User: The target is signal peptidase I from Mesangiospermae, possibly a single domain of it.

Target sequence: MFLLWSTFSEIRFIPSSSMFPTLRVGDRIIIEKVVYLDENFSIARALLSSHSRASYFFRSPAINDIVTFRAPEQEPGFAKDSVFIKRIVAKAGDLVQVRDGSLYVNGVAQVENFIAERPSYTSNLTYVPKGHVYVLGDNRNNSYDSHNWGPLPMDKIVGKYVMCCYRPSNH

Starting minibinder: DEAVRRAMRRLRRALGITEIQQRLAELARTALRRGKVTSARVQKAVKVHNDAQQAGRPRDPEDLVRLFEDQ

Here is the predicted structure of the unmutated complex.
């Protein structure tokens, strides 16, 4: 248990405010290293069925998972291969738009109690294709995420947020 | 008084847009499930919706059905 857990978890430092107020600059967080898979996949599913323990480390995407990933487009001012952290707000097959101060998924306004403030932008309506998720920072007006560069391929996800294990006393 | 009229127009547009997007999502899921359309066709219908919304002209949901049937 402990050896396996420590092999597939890590601690990361939060350097930006894009997930405020959920995560704050200077937070140290525990990340579970997981691979996200679409339920309708062929080769990976066959491998999982033959190795029951391997299925423990693979996940279907869930709304409100906070995930670490490599961006599909390089954010200006960041190194290539930088790792980012955002919240999954929609999954494959969803139609997503931010408008009128709310996130709409399939035409339904979402009640989101974890965001810093209502988004001030309007995004295009976006269809989330198979094998993708839509991610937004909880600091909606200070986050470079899917409203800028579109759906995130799930093969870019490298981990899932578990908890904050240290938060600096001031800021 | 004019502020109230503006608020009512925004509310009416938001409700109309909500219905259109709900119908588009339902149509897209049904058509994809039946193998009648591709992901590219769904993205085209989404583009038509975005263009109309930017122009301030919400699409009639029935027009979206035609995009899935006729190309």
């Amino acid at each position: 248990m402990f050896l396996l857990w420590s092999t597939f978890s890590e601690i990361r430092f939060i350097p930006s405010s894009s997930m405020f107020p959920t995560l704050r600059v200077g937070d140290r967080i525990i990340i579970e290293k997981v691979v996200y898979l679409d339920e309708n996949f062929s080769i990976a599913r066959a491998l999982l069925s033959s190795h029951s323990r391997a299925s423990y480390f693979f996940r279907s995407p869930a709304i409100n998972d906070i995930v670490t990933f490599r961006a599909p487009e390089q954010e200006p001012g960041f190194a290539k291969d930088s790792v980012f952290i955002k919240r999954i707000v929609a999954k494959a097959g969803d139609l997503v738009q931010v408008r009128d101060g709310s996130l709409y998924v399939n035409g339904v306004a979402q009640v989101e109690n974890f965001i810093a403030e209502r988004p001030s932008y309007t995004s295009n309506l976006t269809y989330v294709p198979k094998g993708h998720v839509y991610v937004l920072g909880d600091n909606r007006n200070n986050s470079y995420d899917s409203h800028n560069w579109g759906p995130l391929p799930m093969d870019k996800i490298v981990g899932k947020y578990v908890m904050c294990c240290y938060r600096p006393s001031n800021h | 008084d004019e502020a109230v009229r503006r608020a009512m127009r925004r509310l009416r547009r938001a409700l109309g847009i909500t219905e259109i997007q709900q119908r588009l999502a339902e149509l897209a899921r049904t058509a994809l499930r039946r193998g009648k359309v591709t992901s590219a066709r769904v993205q085209k219908a989404v583009k038509v919706h975005n263009d109309a919304q930017q122009a301030g002209r919400p699409r009639d949901p029935e027009d979206l059905v035609r995009l899935f049937e006729d190309q």

Model: All structures here are computed, and each change in binding reflects how a structure prediction model scores the interface, with nothing measured.

User: What does the first trial, S39E in the binder's helix 3, do?

Model: The modelled interface improves greatly, and the edit is kept. S39 only grazes target Y127 and P129. E39 lies against both and against target K130, hydrogen bonding to Y127 and the K130 backbone. The carboxylate probably reaches partners that serine is too short to engage.

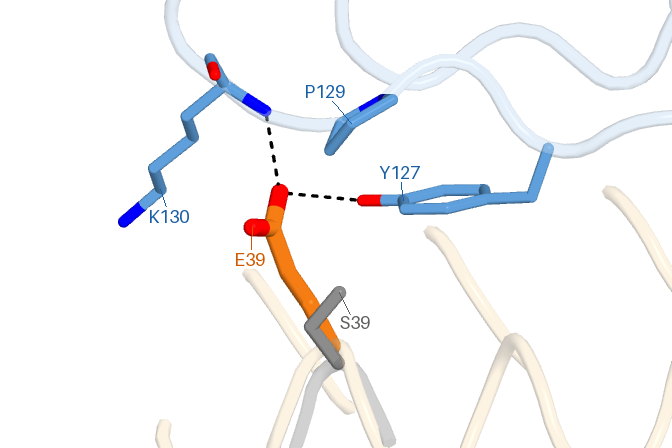
S39E, with the old side chain gray, the new one orange, and target Y127, P129 and K130 blue. Here and below, any dashes link polar atoms that lie close in one sampled model; the text follows the consensus of the predictions, so the two can differ.

User: What about Q21M, in helix 2?

Model: It scores far below the best design so far. Methionine keeps glutamine's contact with target L125 but loses the hydrogen bonds to target Q97 and R99, which is the likely cost. Binder I17 also loses touch with R99.

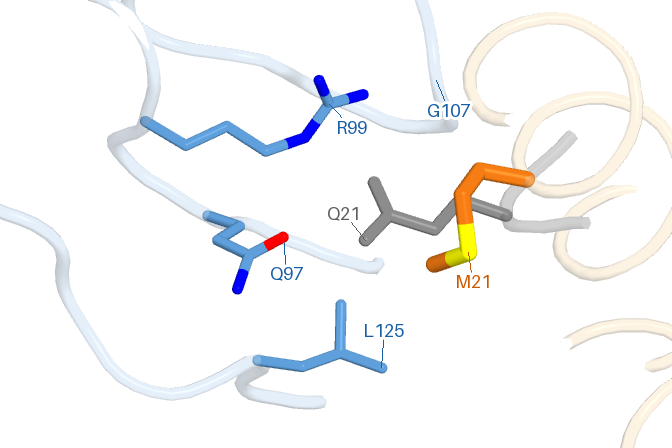
Q21M beside target Q97, R99, G107 and L125.

User: And N50E, in helix 3?

Model: The predicted effect is strongly negative. N50 rests against target N124 and L125 and hydrogen bonds to the L125 backbone. With E50 the binder cannot be placed reliably, so a longer, charged side chain may spoil that fit.

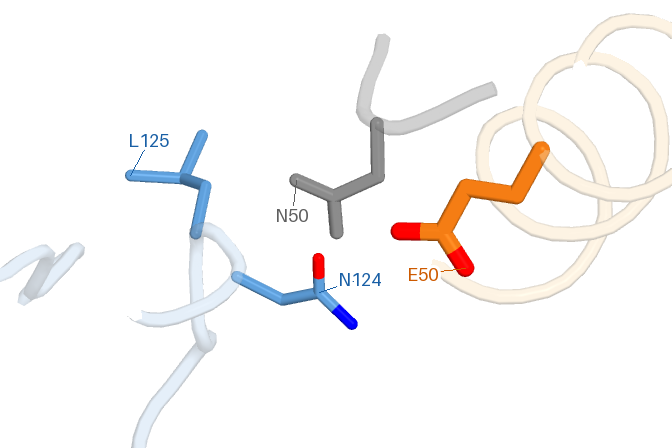
N50E overlaid on the earlier design's pose, with target N124 and L125.

User: How does A14I, in a binder loop, fare?

Model: It underperforms in silico. A14 just brushes target R99 and D100, whereas I14 sits against D100, and binder R10 and R13 form salt bridges to that aspartate. These added contacts do not explain the decline.

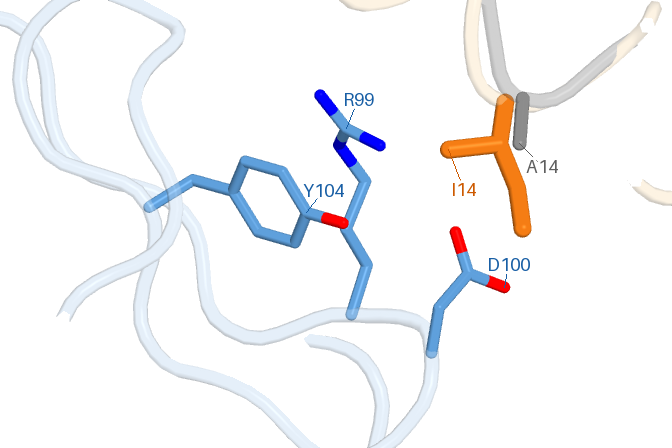
A14I near target R99, D100 and Y104.

User: What happens with E39D?

Model: The score is essentially unchanged, and E39 stays. Aspartate reproduces the hydrogen bonds and packing around target Y127, P129 and K130, suggesting that the carboxylate matters more than its exact reach.

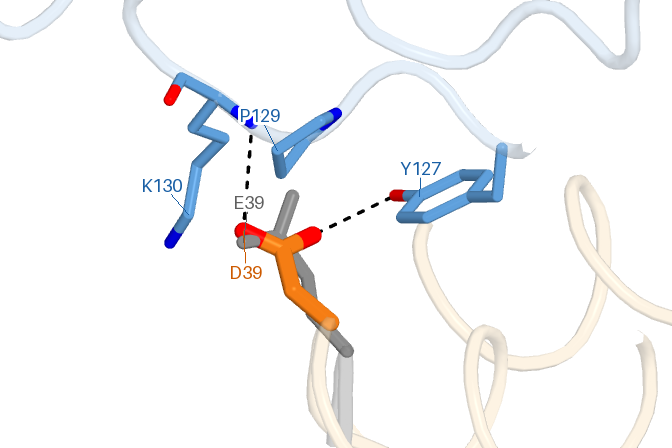
E39D with target Y127, P129 and K130.

User: What does A28V do in helix 2?

Model: It outperforms the best design so far in silico and is carried forward. A28 has no lasting target contact, but valine reaches target Y127, plausibly adding hydrophobic cover to the ring. Binder Q43 shifts from Y127 to target P129, while binder Q21 and H49 lose contact with target L125.

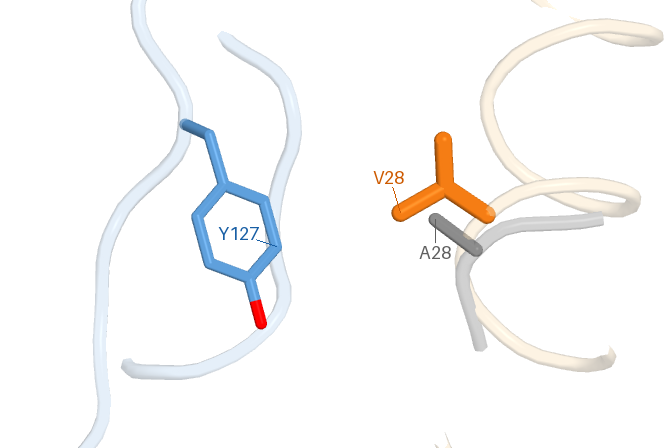
A28V beside target Y127.

User: How about A14Y?

Model: It is inferior by the score. Tyrosine lies against target Y104 and hydrogen bonds to it, where alanine only skims the target. The contacts leave the loss unexplained, though both larger residues tried here fall short, so a small one may suit this loop.

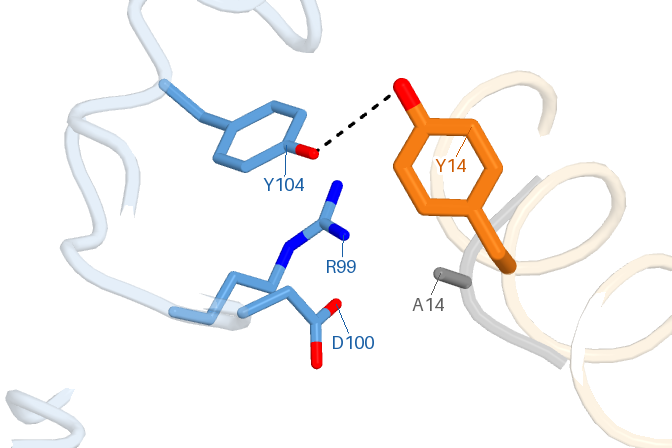
A14Y near target R99, D100 and Y104.

User: And E39W?

Model: The modelled interface deteriorates sharply. No dependable pose emerges for this variant. A bulky indole presumably cannot replace the carboxylate's hydrogen bonds to target Y127 and the K130 backbone.

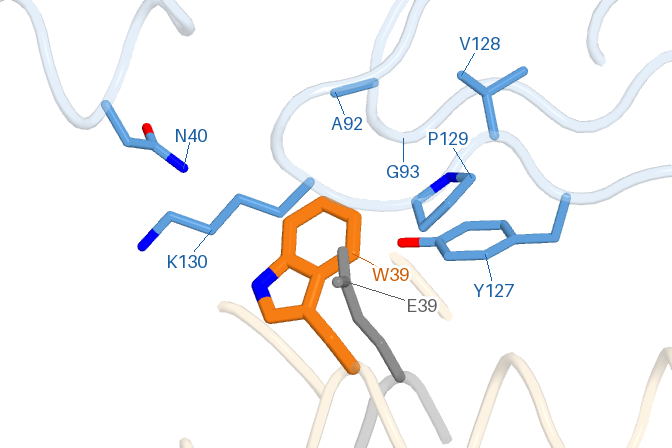
E39W among target residues including Y127, V128, P129 and K130.

User: What comes of Q22S, in helix 2?

Model: It scores below the best design so far. Q22 rests on target G107 and hydrogen bonds to its backbone. Serine bonds to the backbone of target N106 instead, which apparently does not make up for leaving G107.

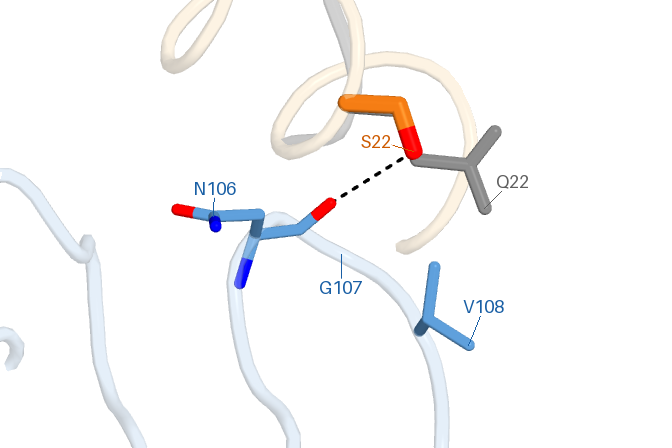
Q22S beside target N106, G107 and V108.

User: What about N50I?

Model: It underperforms by a wide margin in silico, and its placement is uncertain. Isoleucine has no polar side-chain group, so losing asparagine's hydrogen bond to the target L125 backbone is a likely cause.

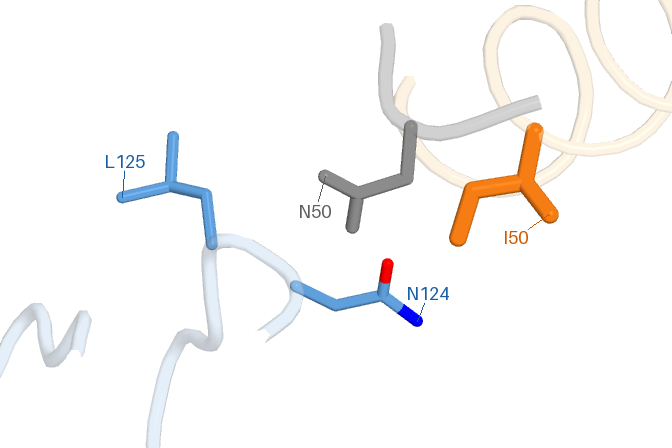
N50I overlaid on the earlier design's pose, with target N124 and L125.

User: And N50Y?

Model: This variant is far inferior by the score, with no trustworthy pose. Charged, aliphatic and aromatic replacements all fare poorly, suggesting that the backbone at target L125 calls for asparagine's compact amide.

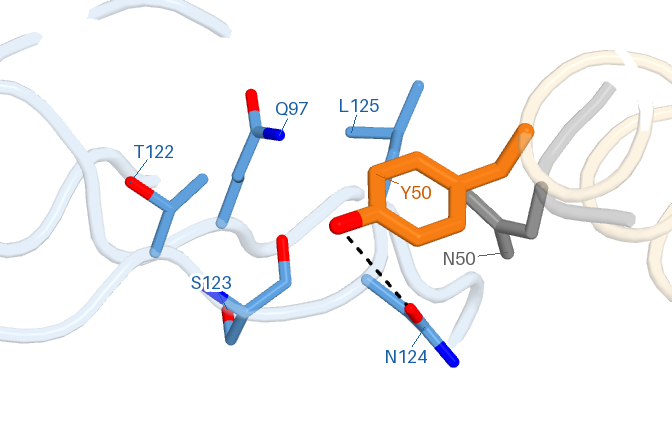
N50Y among target residues including S123, N124 and L125.

User: How does A25N, in helix 2, turn out?

Model: Its predicted effect is heavily negative. A25 sits against target N106, and with asparagine the prediction settles on no reliable arrangement. There may be room for little more than a methyl group.

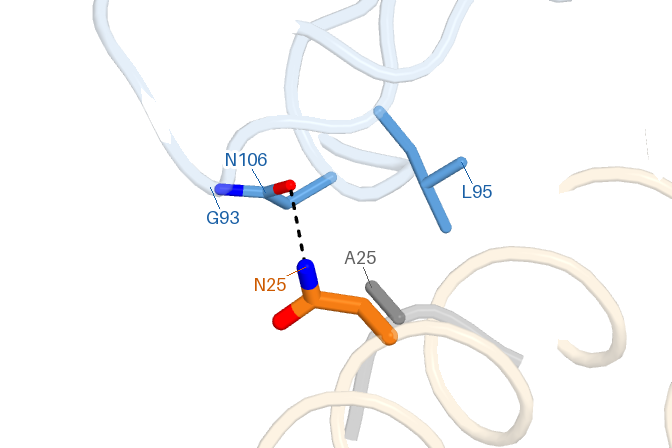
A25N near target G93, L95 and N106.

User: What does L32F do, further along that helix?

Model: It scores far below the best design so far. Both side chains touch target Y127, but with phenylalanine binder V28 loses that contact and binder Q43 moves from target P129 to Y127. The ring may disturb the packing there, even though binder Q21 and H49 regain target L125.

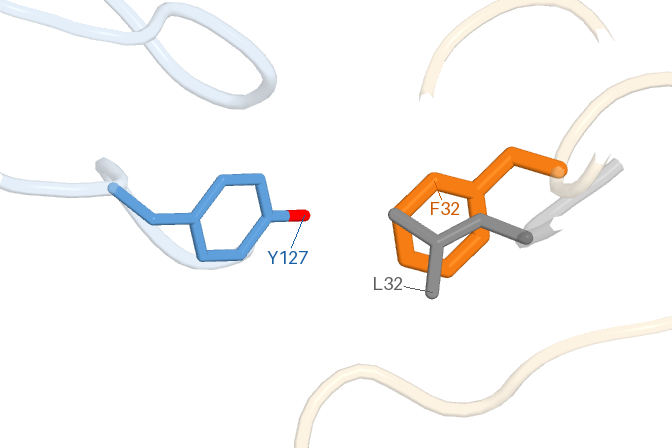
L32F beside target Y127.

User: What about Q21E?

Model: The modelled interface deteriorates greatly. Glutamate forms a salt bridge with target R99 and touches target G107, but gives up glutamine's hydrogen bond to target Q97. Together with Q21M, this suggests a need for an amide, which can both donate and accept hydrogen bonds.

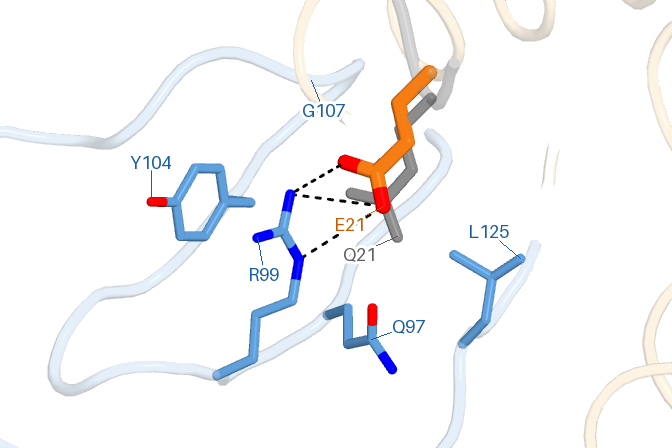
Q21E among target residues including Q97, R99 and G107.

User: And L15R, in the binder loop?

Model: It is superior by the score and joins the best design so far. Neither residue has a persistent target contact, so the effect is probably indirect. Binder H49 regains target L125, binder Q53 hydrogen bonds to target Q97, and binder Q43 moves from target P129 to Y127. Meanwhile, binder Q54 loses its hydrogen bond to target N124.

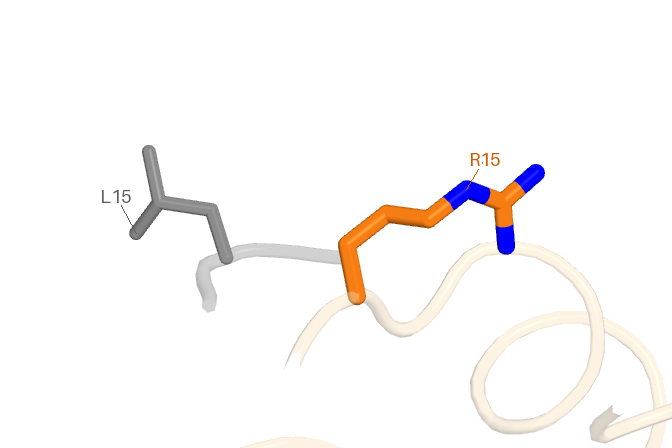
L15R with the old binder overlaid on the new pose and no target residue near enough to draw.

User: How does I17L, in helix 2, compare?

Model: The predicted effect is negative. Leucine lies against target R99 just as isoleucine does, and binder Q22 gains a contact with target V108. Side-chain shape may matter, but the contacts give no clear reason.

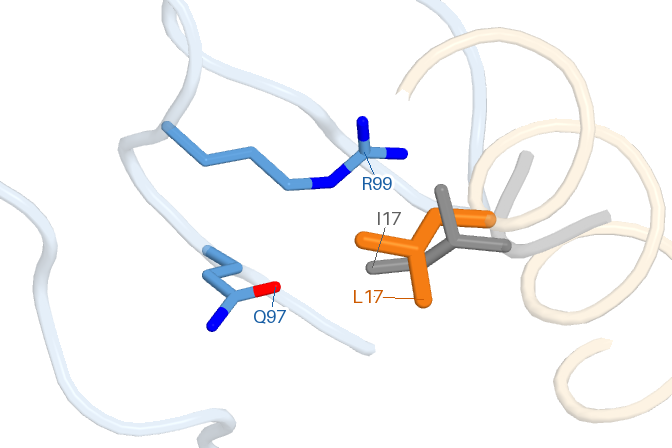
I17L near target Q97 and R99.

User: What happens with Q53T, in helix 3?

Model: It scores about level with the best design so far, and Q53 stays. Threonine loses the hydrogen bond to target Q97 and finds no stable partner, so that bond seems dispensable. Elsewhere, binder Q21 gains packing with target L125, while binder E39 loses packing with target K130.

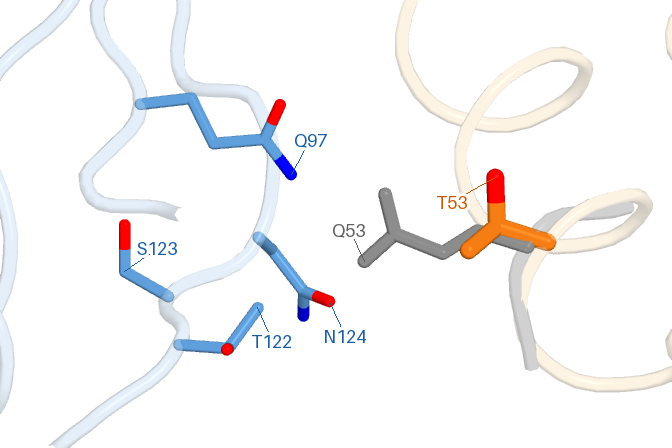
Q53T near target Q97, T122, S123 and N124.

User: Which design is best overall, and what does this target want from a binder?

Model: The best carries L15R+A28V+S39E and scores far above the start.

Final sequence: DEAVRRAMRRLRRARGITEIQQRLAELVRTALRRGKVTEARVQKAVKVHNDAQQAGRPRDPEDLVRLFEDQ

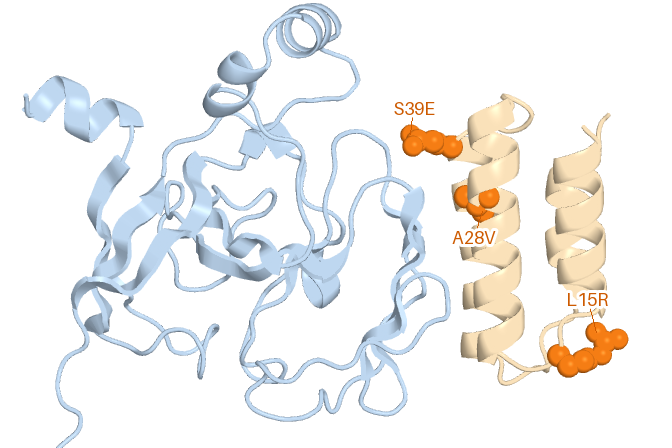
The final complex, with the target pale blue, the binder pale orange and side chains that differ from the start as orange spheres.

The predictions favor well-matched polar groups on binder helices 2 and 3: a carboxylate at 39 for target Y127 and the K130 backbone, glutamine at 21 for target Q97 and R99, and asparagine at 50 for the target L125 backbone. Glutamine is also preferred to serine at 22, beside target G107.

Around these, they favor modest hydrophobic side chains on the binder: V28 and L32 against target Y127, A25 against target L95 and N106, and I17 against target R99. In the binder loop, alanine at 14 and arginine at 15 score best among those tried, while position 53 in helix 3 tolerates threonine.

They disfavor replacing the amides at binder positions 21 and 50, or adding bulk at 14, 25 and 32, and they reject tryptophan at 39. An extra contact or salt bridge alone does not ensure stronger predicted binding.